# Mutations in a minibinder against CutA

The target was the bacterial divalent-cation tolerance protein CutA.

Target sequence: MIPPYSIVFVTAPDRKAADTIADGLINAHLAACVNIVPGLSSVYWWEKKVQRSEEILLIIKTRTALLAELGDFVKKNHPSSVPEVISVHIQDGFKGYLDFIGANTLFTKRSREGPRA

Starting binder: GEKEMEEAAEMVAEIVYEVAKNNGMDPEKAIDYYLEDEEGKKDMKAVLKYFKFDKSEENLEKLKKVAREKYKEYLKEKQ

All structures and binding effects here are model predictions, and experiments might show something different.

## Trial 1: Met11Ser/Glu18Arg

Met11Ser/Glu18Arg was predicted to destabilize the complex severely, and the starting design remained the running best. In the binder's first helix, Met11 had rested against target Ile2 and Ala65, while Glu18 formed a salt bridge with target Arg63. The variant could not be placed reliably. Lost hydrophobic contact and charge repulsion were both plausible causes.

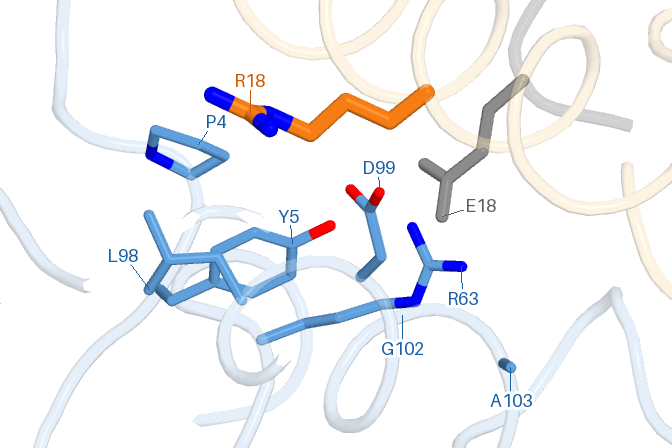
Glu18Arg near target Tyr5, Arg63 and Asp99, with the old side chain gray, the new one orange and target residues blue. The close-ups each come from a single predicted structure, whose polar contacts are dashed; the text follows the consensus of the predictions, so the two can differ.

## Trial 2: Gly40Ala

Gly40Ala left predicted affinity essentially unchanged and was not kept. Gly40, in the binder's third helix, had only grazed target Thr108, and alanine found no lasting partner. The added methyl group seemed tolerated, though nearby contacts shifted.

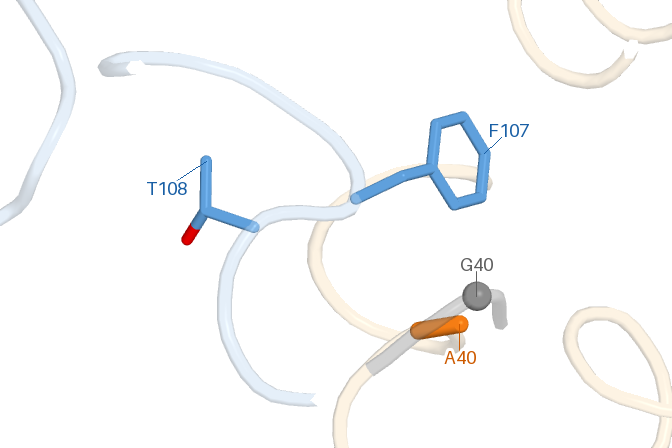
Gly40Ala beside target Phe107 and Thr108.

## Trial 3: Asp43Met/Lys55Arg

With Asp43Met/Lys55Arg, predicted affinity rose, giving a new running best. Asp43, in the third helix, had touched target Phe107 and hydrogen-bonded to Thr108 and the backbone of both residues. Methionine gave up those bonds but stayed against Phe107, which binder Ala46 now reached too. Binder loop residue 55 lost its salt bridge to target Glu69. Placing a nonpolar side chain beside the aromatic ring may have helped, although neither mutation was tested alone.

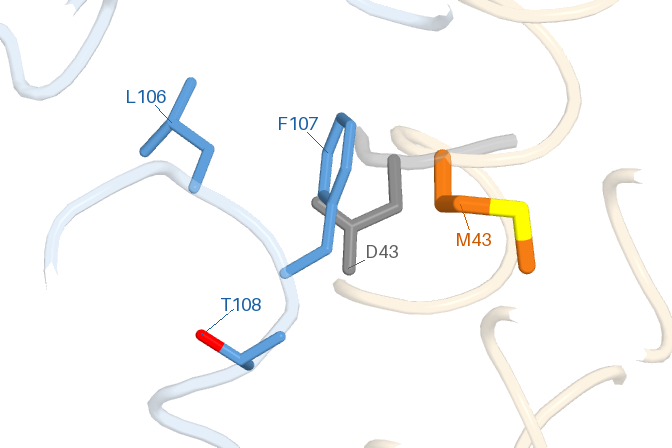
Asp43Met with target Leu106, Phe107 and Thr108.

## Trial 4: Asn22Ile

Asn22Ile was level with the running best by the score and was set aside. Asn22, in the first helix, had scarcely reached target Thr108. Isoleucine packed against it, but binder Glu18 stopped doing so, perhaps an even exchange.

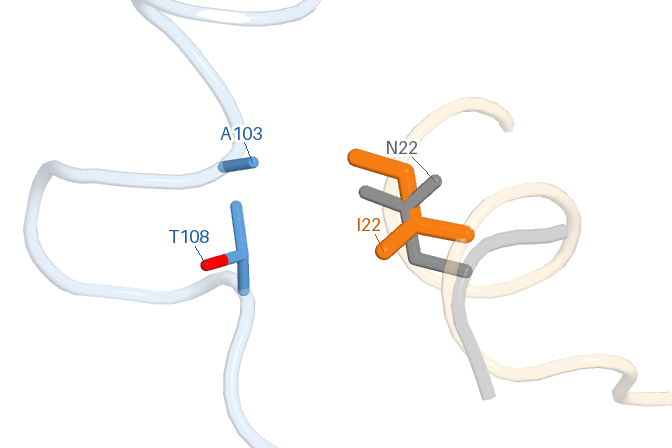
Asn22Ile near target Ala103 and Thr108.

## Trial 5: Met11Phe/Asn23Arg

Predicted affinity fell steeply with Met11Phe/Asn23Arg, which was discarded. In the first helix, Met11 had contacted target Ile2, Thr64 and Ala65, and Asn23 had lain against target Arg110. No dependable binding arrangement emerged. A rigid ring might have fitted poorly in methionine's place, or the new arginine might have repelled Arg110.

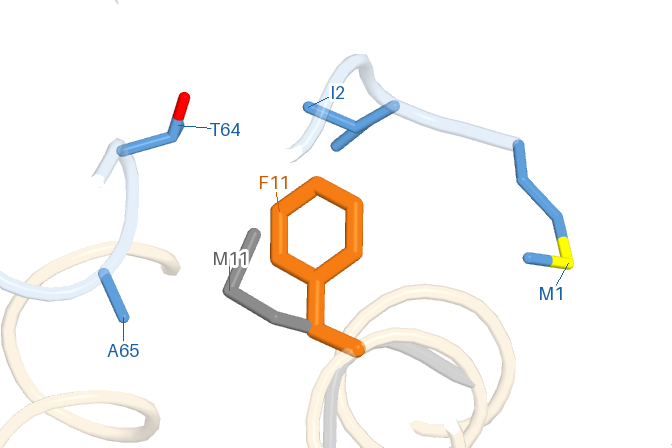
Met11Phe, overlaid on the earlier pose, with target Met1, Ile2, Thr64 and Ala65.

## Trial 6: Gly24Trp/Tyr33Leu

Gly24Trp/Tyr33Leu was far inferior by the score and was dropped. The binder's loop residue Gly24 had brushed the target's tail at Pro115, Arg116 and Ala117, while Tyr33, in the second helix, lay against Pro115. The variant's position on the target was uncertain. Tryptophan may have distorted a turn suited to glycine, though an effect of Leu33 could not be excluded.

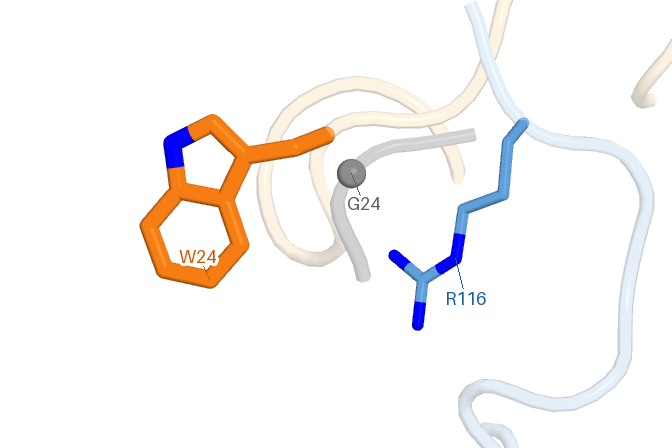
Gly24Trp, overlaid on the earlier pose, near target Arg116.

## Trial 7: Glu18Arg/Asn22Ser

Glu18Arg/Asn22Ser was predicted to destabilize the complex greatly and was not retained. Binder Glu18 had paired with target Arg63, hydrogen-bonded to Tyr5 and touched Thr108, whereas binder Asn22 contributed little contact. As in the first trial, a variant carrying Arg18 could not be positioned with confidence. This cast suspicion on the charge reversal beside Arg63, without isolating it.

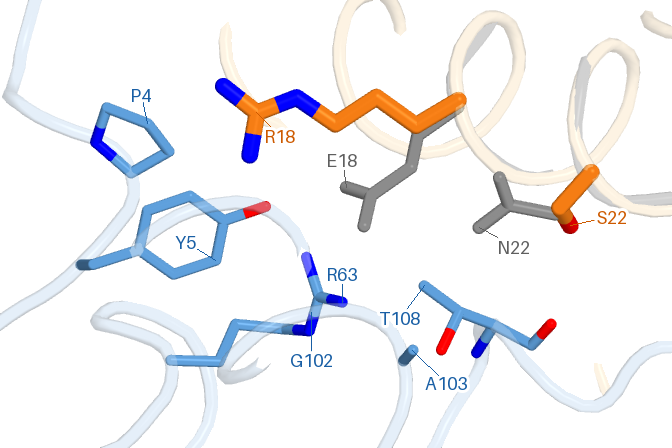
Glu18Arg/Asn22Ser, overlaid on the earlier pose, with target Tyr5, Arg63 and Thr108.

## Trial 8: Tyr34Leu

Tyr34Leu was superior by the score and became the running best. Tyr34, in the second helix, had hydrogen-bonded to the backbone of target Phe107, whereas leucine packed against that residue. Binder Val19 also came onto Phe107 as Ala46 left it, and binder Met43 reached target Leu106. The smaller side chain probably allowed a snugger hydrophobic cradle around the ring.

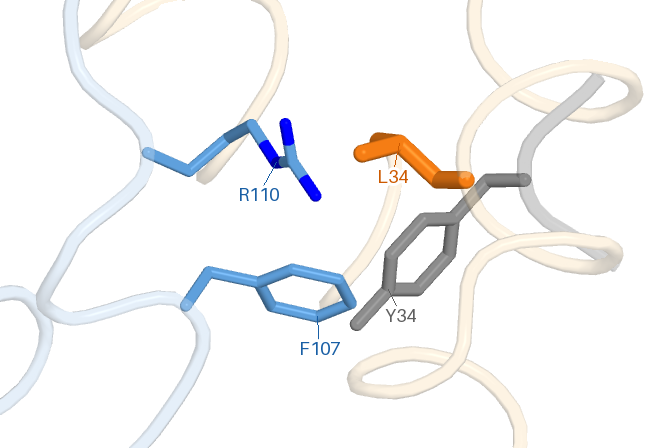
Tyr34Leu with target Phe107 and Arg110.

## Trial 9: Glu39Asn/Lys49Ile

Glu39Asn/Lys49Ile caused a large fall in predicted affinity and was rejected. Both positions lay in the third helix. Asn39 still touched target Phe107 but lacked the glutamate's hydrogen bond to its backbone. Lys49 had stretched across target Ala68 and Glu69 to form a salt bridge with Asp72, while isoleucine only skimmed Ala68. Binder Arg55, which by then paired with Glu69, also lost that link. Any of these polar losses could have contributed.

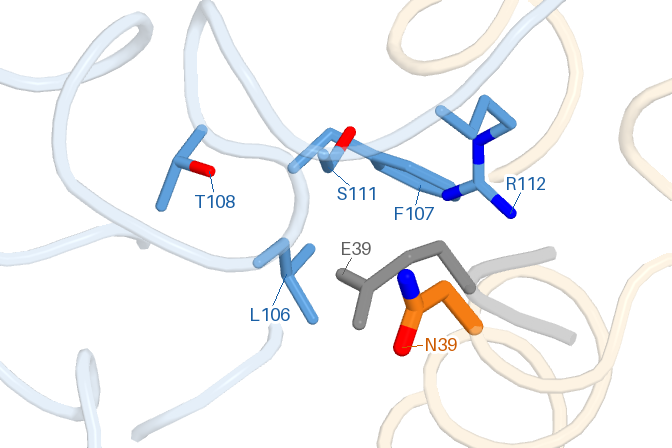
Glu39Asn near target Leu106, Phe107 and Thr108.

## Trial 10: Ala46Val

Ala46Val was predicted to destabilize the complex strongly, so alanine stayed. This third-helix residue had lightly touched target Ala65, Leu66 and Glu69. Valine pressed against Leu66, Glu69 and Phe107, but binder Val19, Leu34 and Glu39 all lost their packing with Phe107. The added bulk apparently disrupted the cradle.

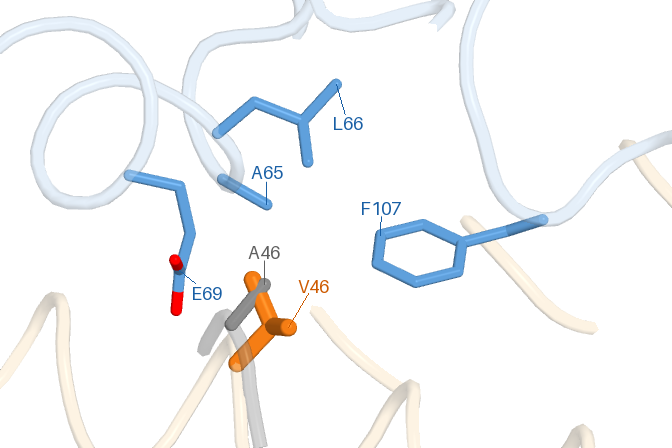
Ala46Val among target Ala65, Leu66, Glu69 and Phe107.

## Trial 11: Leu34Ile

Predicted affinity fell with Leu34Ile, and the running best was unchanged. Both side chains met target Phe107, so the contacts did not explain the difference. Isoleucine's branch near the backbone may have suited the binder's second helix less well.

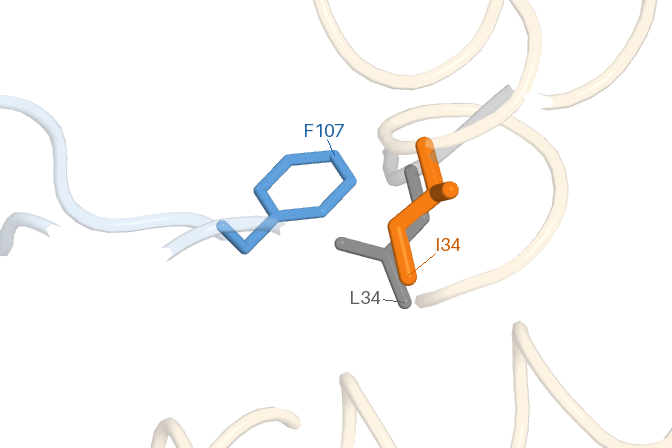
Leu34Ile beside target Phe107.

## Trial 12: Leu34Met

Leu34Met was markedly inferior by the score, and leucine was again retained. Methionine left target Phe107 and only brushed Arg110. Binder Val19 also lost Phe107, and binder Met43 lost target Leu106. Alongside the tyrosine and isoleucine results, this suggested that the site required leucine's shape as well as hydrophobicity.

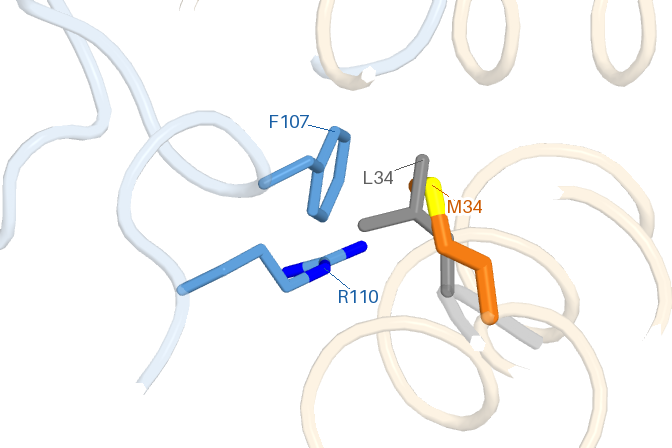
Leu34Met with target Phe107 and Arg110.

## Trial 13: Tyr50Leu

Tyr50Leu sharply lowered predicted affinity and was not carried forward. From the binder's third helix, Tyr50 had covered target Thr64 and Leu67, both helical residues. Leucine reached only Thr64, so the longer, flatter aromatic side chain was probably needed to span this patch.

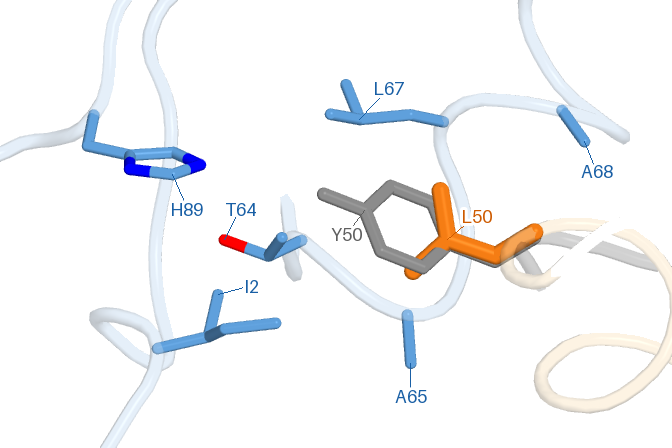
Tyr50Leu near target Thr64, Ala65, Leu67 and Ala68.

## Trial 14: Asp26Glu/Arg55Lys

Asp26Glu/Arg55Lys had no clear predicted effect on the complex's stability and was not adopted. Both mutations preserved charge in binder loops. Position 26 lost its backbone hydrogen bond with target Pro115, and position 55 lost its salt bridge with target Glu69. Neither link appeared essential, which hinted that Met43 had driven the gain in the third trial.

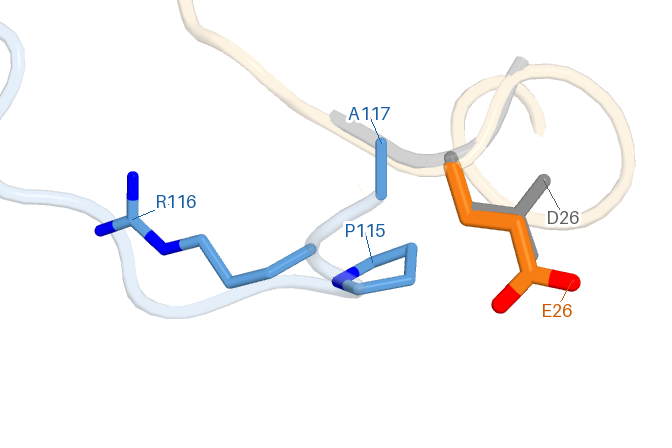
Asp26Glu beside target Pro115, Arg116 and Ala117.

## Trial 15: Tyr33Asn/Tyr74Trp

Tyr33Asn/Tyr74Trp was comparable to the running best by the score and did not replace it. Binder Tyr33 had lain along target Glu113, Gly114 and Pro115, whereas asparagine just grazed Arg110. Position 74, in the binder's fourth helix, made no persistent target contact either way. Backbone hydrogen bonds to the target's tail disappeared as other contacts formed, including binder Ile15 with target Phe107. The grip on the tail therefore seemed replaceable.

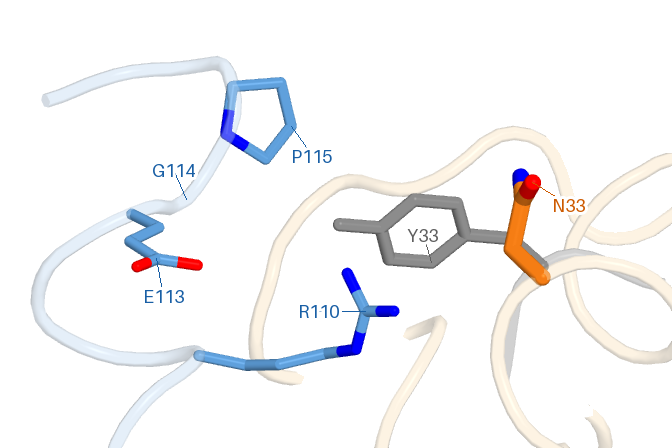
Tyr33Asn with target Arg110, Glu113, Gly114 and Pro115.

## Trial 16: Gly40Phe

Gly40Phe was predicted to destabilize the complex and was discarded. Binder Gly40 had hardly touched target Phe107, and phenylalanine packed against it, so the contacts gave no evident cause. Because alanine had been tolerated in the starting design, crowding by the larger ring was one possibility.

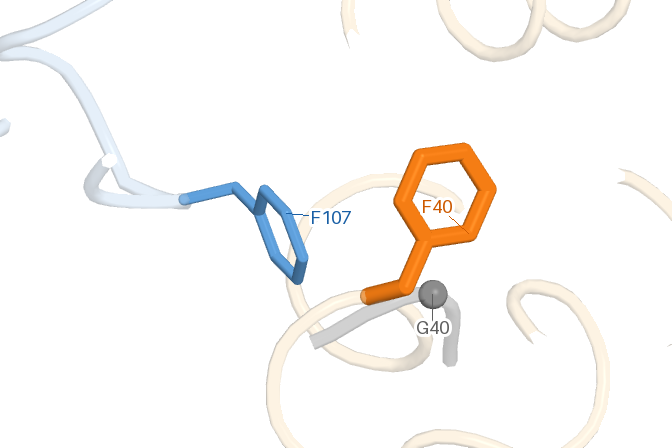
Gly40Phe beside target Phe107.

## Trial 17: Met25His

Predicted affinity held roughly steady with Met25His, which was not kept. The binder's loop methionine had loosely bordered the target's tail from Gly114 to Ala117. Histidine settled against Gly114, while binder Gly24 lost its backbone hydrogen bond with Ala117. Rearrangement along the tail again appeared to matter little.

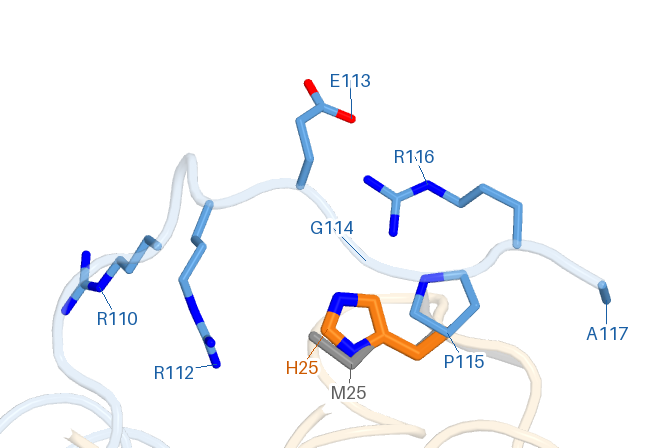
Met25His near target Gly114, Pro115, Arg116 and Ala117.

## Trial 18: Ile15Tyr/Asn23Asp

Ile15Tyr/Asn23Asp was much inferior by the score and was rejected. In the first helix, Ile15 had made glancing contact with target Arg63, Ala65, Leu106 and Phe107. Tyrosine packed against Phe107 and hydrogen-bonded to its backbone. Position 23 exchanged a backbone hydrogen bond to target Arg116 for a salt bridge with Arg110. However, binder Val19 and Leu34 lost Phe107, as with Ala46Val, and binder Lys21 approached the like-charged target Lys95. Disturbance of the cradle may have outweighed the new bonds, though the mutations were not separated.

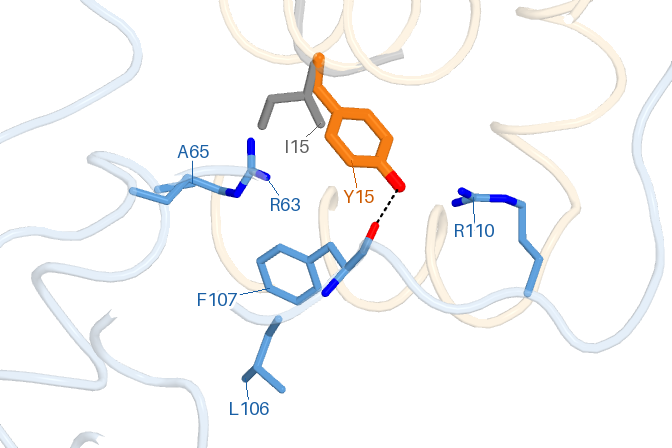
Ile15Tyr among target Arg63, Ala65, Leu106 and Phe107.

## The final design and the target's preferences

The overall best design came from trial 8 and carried Tyr34Leu/Asp43Met/Lys55Arg. It was far superior to the starting design by the score, and its interface was predicted with confidence.

Final binder: GEKEMEEAAEMVAEIVYEVAKNNGMDPEKAIDYLLEDEEGKKMMKAVLKYFKFDRSEENLEKLKKVAREKYKEYLKEKQ

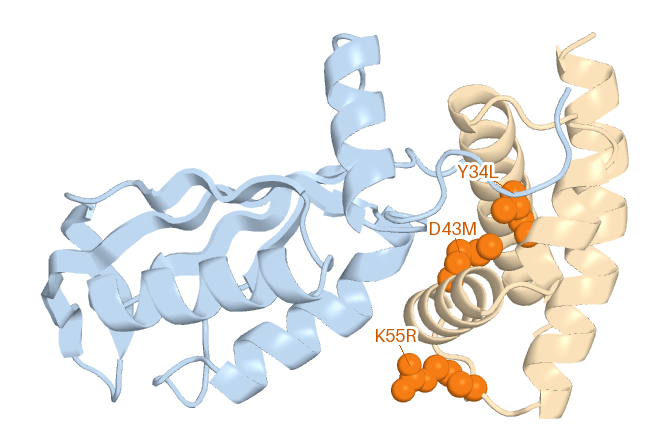
The final complex, with the target pale blue, the binder pale orange and the side chains that differ from the start as orange spheres.

The predictions favored a closely fitted hydrophobic cradle for target Phe107, built from binder Val19, Leu34 and Met43, with Glu39 hydrogen-bonding to the target backbone. Leucine was the best residue tried at position 34. Small side chains were preferred at binder positions 40 and 46, where bulkier ones added contacts yet lowered predicted affinity. Enlarging Ile15 was also suspect.

Elsewhere, the predictions favored aromatic Tyr50 over target Thr64 and Leu67. On the less direct evidence of paired mutations, they also supported flexible, nonpolar Met11 against target Ile2 and Ala65, acidic Glu18 facing target Arg63 and Tyr5, and long, basic Lys49 reaching target Asp72. Binder positions 22, 25, 26, 33 and 55 tolerated some substitutions, whereas Asn23 and Gly24 appeared safer left alone. The main things to avoid were a positive charge facing Arg63, a shorter side chain at position 50, and any new contact gained at the expense of the packing around Phe107.